The target, a competence protein from Priestia (possibly a single domain of it): MTNDENYQVGLTTKALIPMNDPVHCTKVLDEAGEYMLSKTCKQLLEEACIRELSTFKGSIAAVRKLFPYKQLTPLVISRSQAIIAFPTSSPNDYSCAWIFSSHVHTSHTLATVDPTSMLIHFKDGTFIPVKLSYYSLEKKLARAAVIRNYCLESPVVLA

The starting design, a minibinder of 78 residues: SDALDELIADYTPKQQKNAVKSARPNFYAGMSKRIILHEVRLVLKHSDDPEVIALARELKAEVLAAIAAGGDDGADDQ

The predicted pose of the binder on its target:
């Protein structure tokens, strides 16, 4: 058992991957390494939103009002740090992973024999497979980039 | 592909090491052996770091042995 129960989603988080393990619910990919946690992806994301004085549901609702992204809406965890994660499927699916878009370098079609799978390369050189088509992944990355640009170019006046 | 080659060509030694370290659990989790081999070969093509080269050669040998034993990602699953 790892002693990772105090892990907090933050700027160095690259991905949250649900696990089919009796003890661990989430594998966290972080710039510092991998962590195996008993908390679910949803629990980790909700805790992160709360630390930013927000909620998961509230952040999704805000994005939906500002952008025409009604399905599989990217989650803004931190506007000030531009921490944005997108789901790989419905957030209610047991197999839904969360990818932190600022850590993604590019996506590649190395899994061309399986058009429903892609390989994500993170900026630090690590890579993972995701069960998304090329079009679906590019769409999710593009949407996350638009939202991130909004956070960076039009910062809310913090008075 | 050419896009992956260009990506890996710009890797620092740390990124090269991370790629090899990331490839190993993906290999054990059942990712295509040919995809893993391609990643590892590209790292070896572009690396001058002795630690990276040693790690990559070790993984390459494991993948090639698995391919030789008839365990491939479906290309040999006739």
């Amino acid at each position: 058992m790892t002693n990772d129960e105090n892990y907090q989603v933050g700027l160095t988080t690259k991905a949250l991957i649900p696990m089919n393990d009796p003890v661990h619910c989430t594998k966290v990919l972080d710039e510092a390494g991998e962590y195996m946690l008993s908390k679910t992806c949803k629990q980790l994301l909700e805790e992160a939103c709360i630390r930013e004085l927000s909620t998961f549901k509230g952040s999704i609702a805000a994005v939906r009002k500002l952008f025409p992204y009604k399905q599989l809406t990217p989650l803004v965890i931190s506007r000030s740090q531009a921490i944005i994660a997108f789901p790989t499927s419905s957030p209610n699916d047991y197999s839904c992973a969360w990818i932190f878009s600022s850590h993604v370098h590019t996506s590649h079609t190395l899994a061309t024999v399986d058009p429903t799978s892609m390989l994500i390369h993170f900026k630090d050189g690590t890579f993972i497979p995701v069960k998304l088509s090329y079009y679906s992944l590019e769409k999710k990355l593009a949407r996350a980039a638009v939202i991130r640009n909004y956070c960076l170019e039009s910062p809310v006046v913090l008075a | 592909s050419d896009a992956l080659d260009e990506l890996i060509a710009d890797y620092t030694p740390k990124q090269q090491k991370n790629a090899v370290k990331s490839a190993r659990p993906n290999f054990y989790a059942g990712m295509s052996k040919r995809i893993i081999l391609h990643e590892v070969r590209l790292v070896l093509k572009h690396s001058d770091d002795p630690e990276v080269i040693a790690l990559a050669r070790e993984l390459k040998a494991e993948v090639l042995a698995a391919i030789a034993a008839g365990g491939d990602d479906g290309a040999d699953d006739q």

The site comprised the target's strand residues E34, L119, H121 and G125 to P129, with loop residues H105, S107, L110 to V113, K123 and D124. The binder's first helix lay against the target's L110, H105 and H121, its second ran along K123 to F127, and its third met H121 and F127. All structures and binding effects described here were computed, and none was measured.

When it came to Y28->E, predicted binding got better. This position in the binder's second helix had no lasting contact with the target as either tyrosine or glutamate, so the contacts did not explain the gain. The design became the parent.

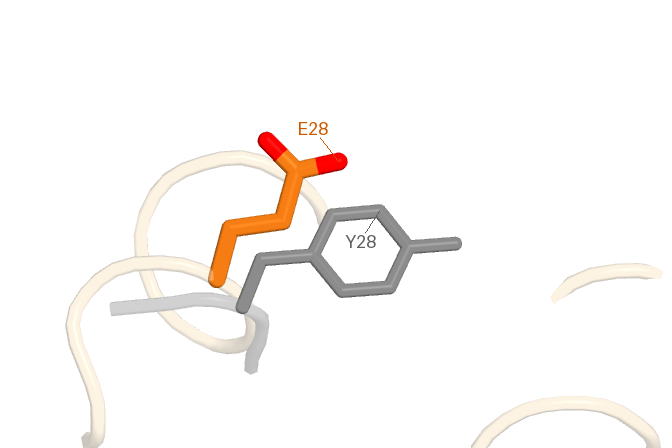
Y28->E, with no target residue near enough to draw; in the close-ups the old side chain is gray, the new one orange and target residues blue. These views use one predicted model apiece and draw its polar contacts as dashes; only those that persist from model to model count as bonds in the text.

Under N18->R/S32->Q, the predicted affinity moved sharply downward. The binder's N18, in the second helix, had hydrogen-bonded to the backbone of the target's D124 and rested against T126, while S32, in a loop, had no regular partner. The variant could not be placed reliably. Losing the short amide was a plausible cause, but the two changes were not separated.

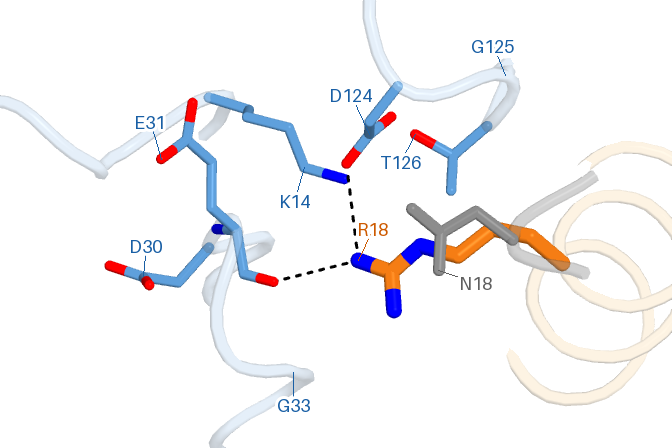
N18->R, with the target's D124, G125 and T126 among the residues drawn.

For S22->R, the prediction was strongly unfavorable. The serine, in the second helix, had sat against the target's T126 and F127 and hydrogen-bonded to the F127 backbone. Arginine left the binding mode uncertain, probably because a long side chain could not fit where helix and strand came so close.

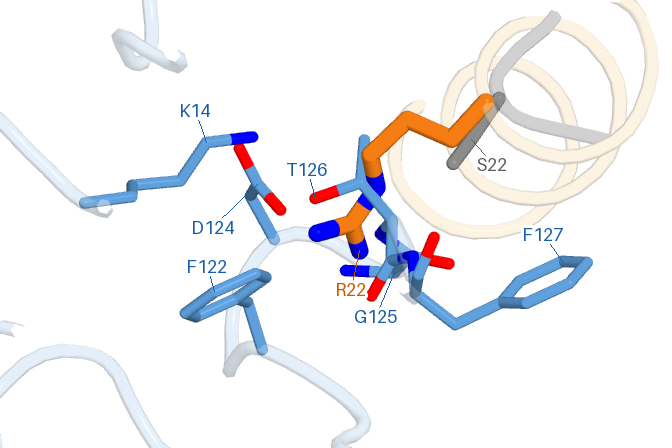
S22->R laid onto the earlier design's pose, near the target's G125, T126 and F127.

When L7->I/I36->H was modeled, the complex was greatly destabilized. L7 in the first helix had leaned on the target's H105 and H121, and I36 in the third on F127. No dependable arrangement emerged afterward. Either isoleucine's branching near the backbone or histidine's polarity might have spoiled this hydrophobic packing.

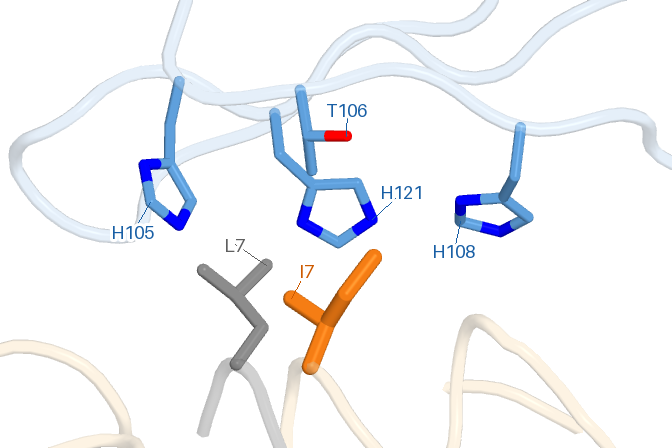
L7->I beside the target's H105, T106, H108 and H121.

In this binder, Q15->I greatly reduced predicted binding. The glutamine, in the second helix, had hydrogen-bonded to the backbone of the target's K123 and lain against D124. An isoleucine side chain cannot form that bond, which may be why the model found no convincing complex.

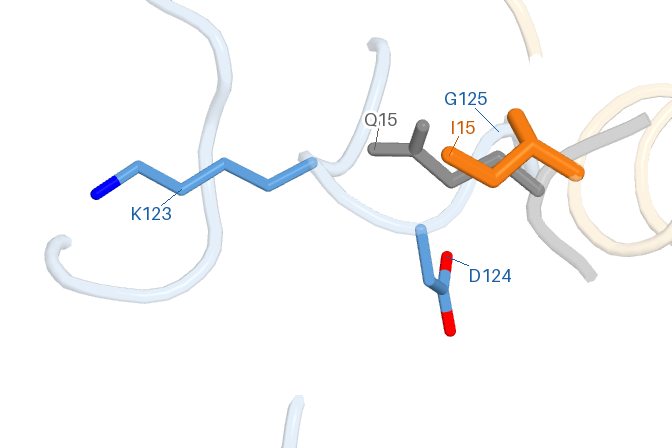
Q15->I beside the target's K123, D124 and G125.

The computed effect of A23->F/R41->A was severely detrimental. A23, in the second helix, had touched the target's F127, whereas R41, in the third, had not consistently reached the target. The variant's placement was unresolved. A ring in place of a methyl group could have crowded F127, though the loss of the arginine might also have mattered.

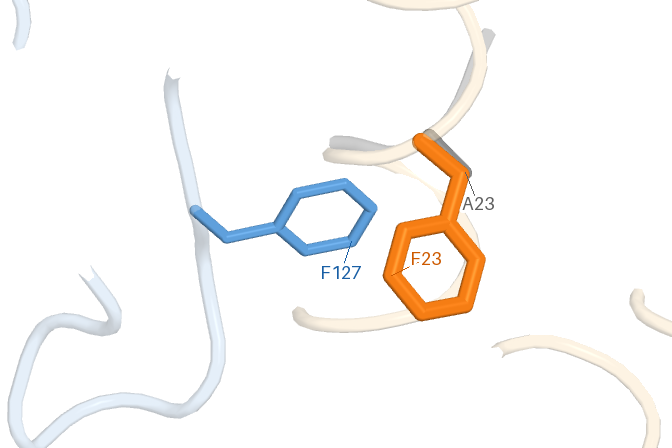
A23->F laid onto the earlier design's pose, next to the target's F127.

With N26->K, predicted binding got far worse. The asparagine, in the second helix, had hydrogen-bonded to the backbone of the target's F127, and with lysine the binder had no well-defined position. A compact amide can both donate and accept hydrogen bonds at a strand edge, and a long, flexible amine was presumably a poor substitute.

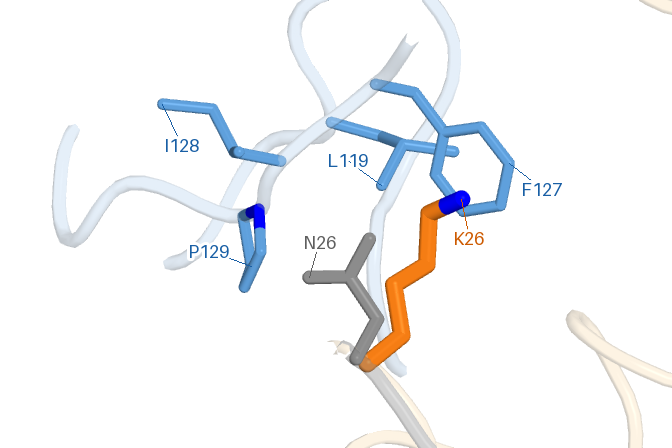
N26->K laid onto the earlier design's pose, near the target's L119, F127, I128 and P129.

Under A23->Y, the modeled affinity fell steeply. Alanine's snug contact with the target's F127 again gave way to an uncertain complex, this time with no accompanying change. Together with the phenylalanine design, this suggested that position 23 had too little room for an aromatic ring.

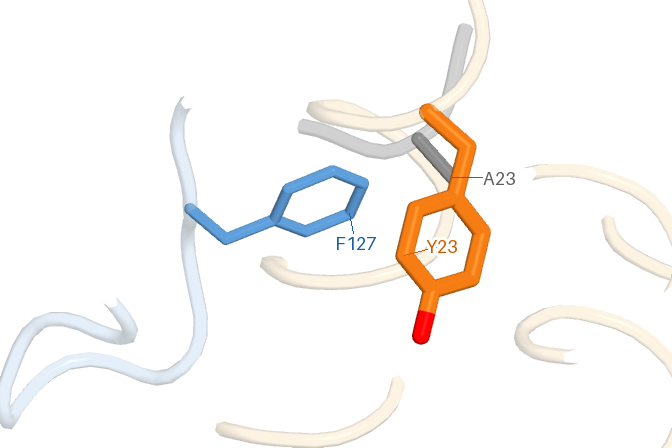
A23->Y next to the target's F127.

S32->R was predicted to have essentially no effect. Neither side chain at this loop position held on to the target. Elsewhere, the binder's L4 picked up the target's L110 and its I35 picked up T112, without a net benefit, so the parent stayed. This tolerance hinted that N18->R had been the costly half of the earlier pair, although glutamine at 32 was never tried alone.

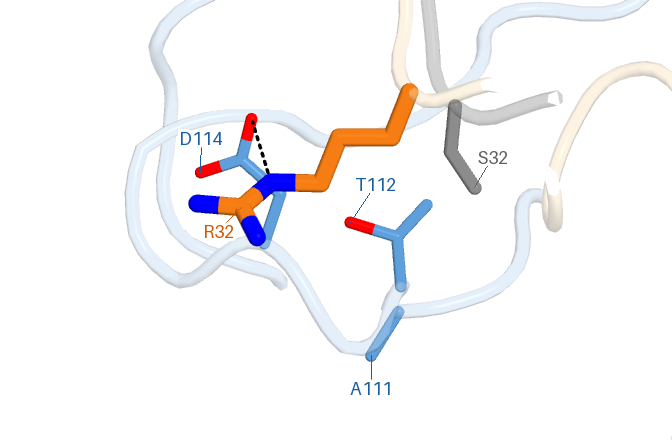
S32->R near the target's A111, T112 and D114.

When E39->D was modeled, the complex was heavily destabilized. The glutamate, in the third helix, had hydrogen-bonded to the target's H121 and lain against both H121 and F127. Aspartate kept only the F127 contact. It carries the same charge on a side chain one carbon shorter, so reach appeared to matter here.

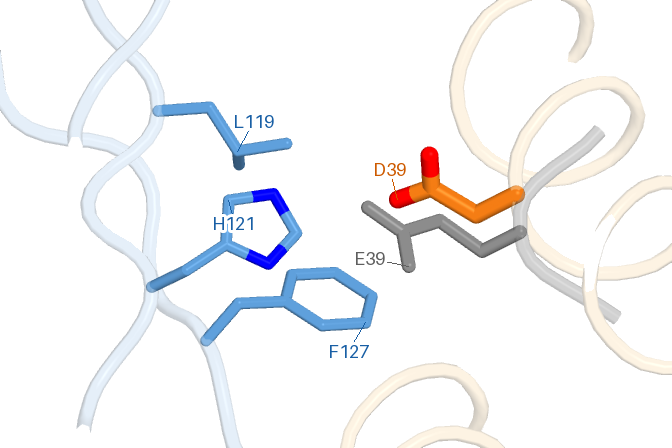
E39->D with the target's L119, H121 and F127.

In this binder, H38->K/E39->M boosted predicted binding. Position 38, in the third helix, stayed clear of steady contact. M39 gave up the hydrogen bond but still rested on the target's H121 and F127. The binder's Q15 also gained the target's G125, while L4 lost H121 and I36 lost F127.

Read alongside aspartate, this suggested that spanning the two rings counted for more than charge, and methionine can do so without the cost of burying a carboxylate. Neither change was tried alone, however, and both passed into the new parent.

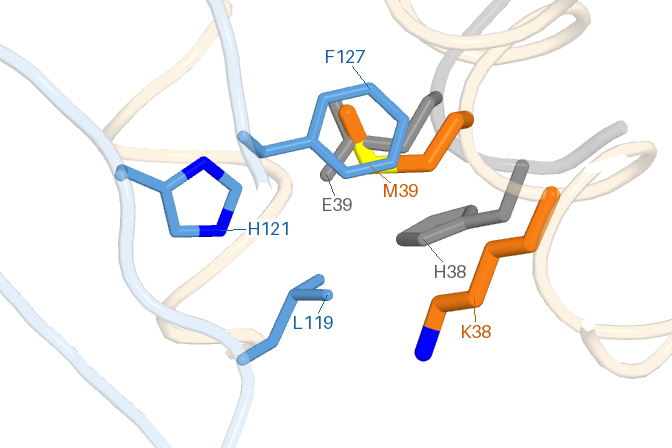
E39->M and H38->K, with the target's L119, H121 and F127.

The predicted effect of N18->Q/A19->M was very harmful. In the second helix, N18 had bonded to the backbone of the target's D124 and touched G125, while A19 had only grazed G125 and F127. The variant did not settle into a credible complex. Glutamine's extra carbon may have misplaced the amide, or methionine may have crowded the strand.

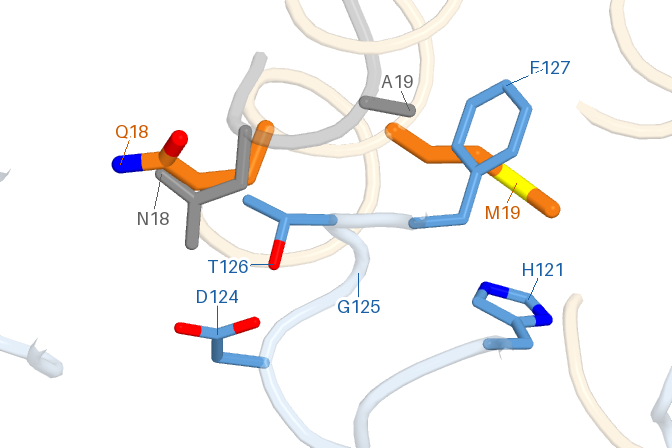
N18->Q/A19->M along the target's H121 and D124 to F127.

As for P25->T, computed binding got better. Proline and threonine alike only brushed the target's E34, and the binder's I35 lost its contact with the target's V113, so the contacts offered no explanation. Threonine restores a backbone NH that proline lacks, which might have eased the second helix. This design became the parent.

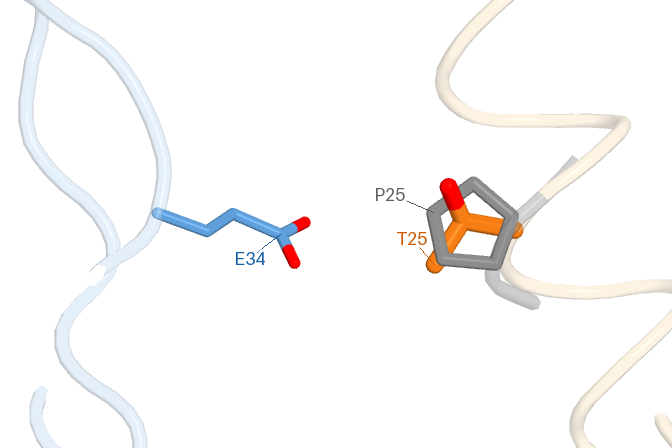
P25->T near the target's E34.

Under Q78->R, the expected affinity scarcely moved. This was the binder's last residue, in a terminal loop, and neither side chain engaged the target. The added charge apparently had nothing to act on, and the change was not kept.

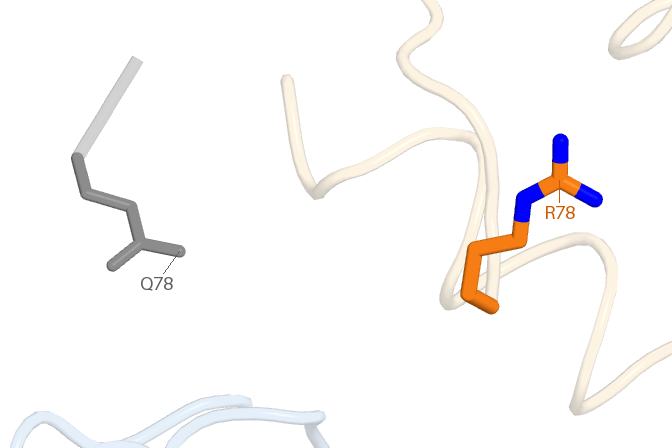
Q78->R with the old binder laid onto the new pose, and no target residue near enough to draw.

For A19->L, the prediction was about even. Where alanine had skimmed the target's G125 and F127, leucine pressed against F127. The binder's L4, L7 and I35 also gained contacts with the target's H108, T106 and L110, respectively, yet the design was no better and the parent stood. Position 19 could evidently take some bulk, which cast suspicion on N18->Q in the earlier pair without clearing methionine.

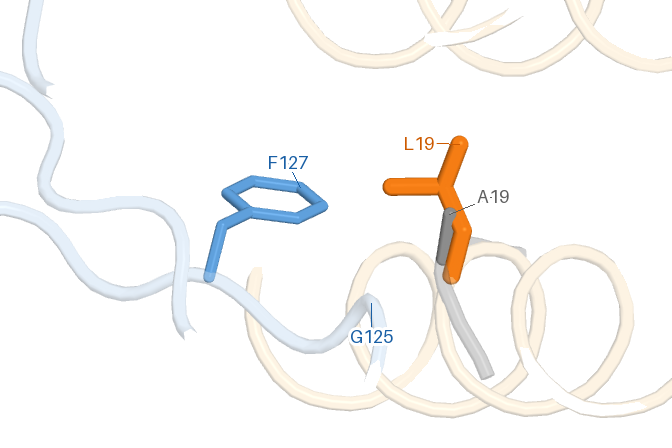
A19->L beside the target's G125 and F127.

When N26->F was modeled, the complex was destabilized. Asparagine had both touched the target's F127 and bonded to its backbone. Phenylalanine spread across F127, I128 and P129 but could not make the bond. As with lysine, the likely lesson was that this position needed a well-placed amide, and broader packing did not make up for it.

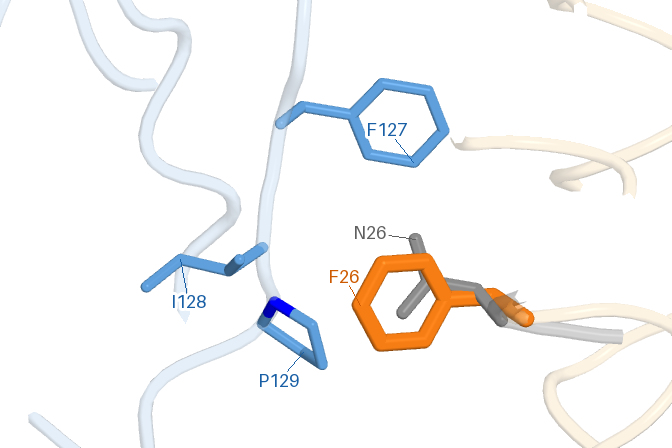
N26->F against the target's F127, I128 and P129.

The best design overall carried P25->T/Y28->E/H38->K/E39->M. It was predicted to bind far better than the starting design, with a confidently modeled interface.

Its sequence: SDALDELIADYTPKQQKNAVKSARTNFEAGMSKRIILKMVRLVLKHSDDPEVIALARELKAEVLAAIAAGGDDGADDQ

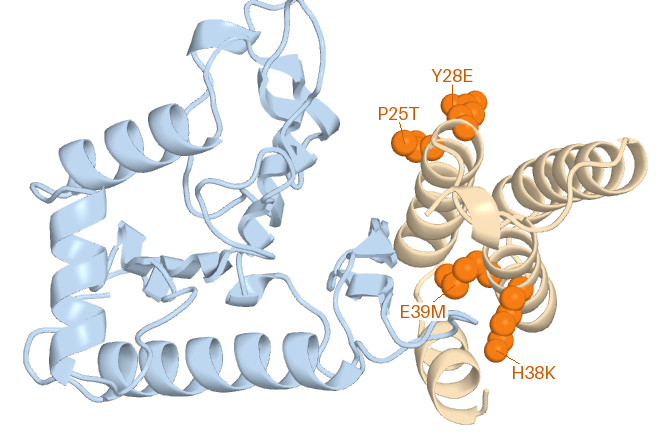
The whole final complex, with the target pale blue, the binder pale orange and the side chains that differ from the start as orange spheres.

Against this target, the predictions favored a helix whose polar side chains hydrogen-bonded to the exposed backbone: the binder's Q15 to K123, N18 to D124, and S22 and N26 to F127. Around the target's F127 they favored a small residue at binder position 23 and a long, flexible one at 39 that also reached H121, with methionine in the best design. The binder's M31 covered the target's L119, F127 and P129, while L4, L7 and Y11 lay on L110, the H105 and H121 pair, and G125, respectively, though none of these four was changed alone.

The predictions argued against replacing the backbone-bonding residues with long charged or hydrophobic ones, putting a ring at 23, or shortening the side chain at 39. Extra contacts did not by themselves improve modeled binding, and the more promising room for change lay outside the core of the interface, as with T25 and E28.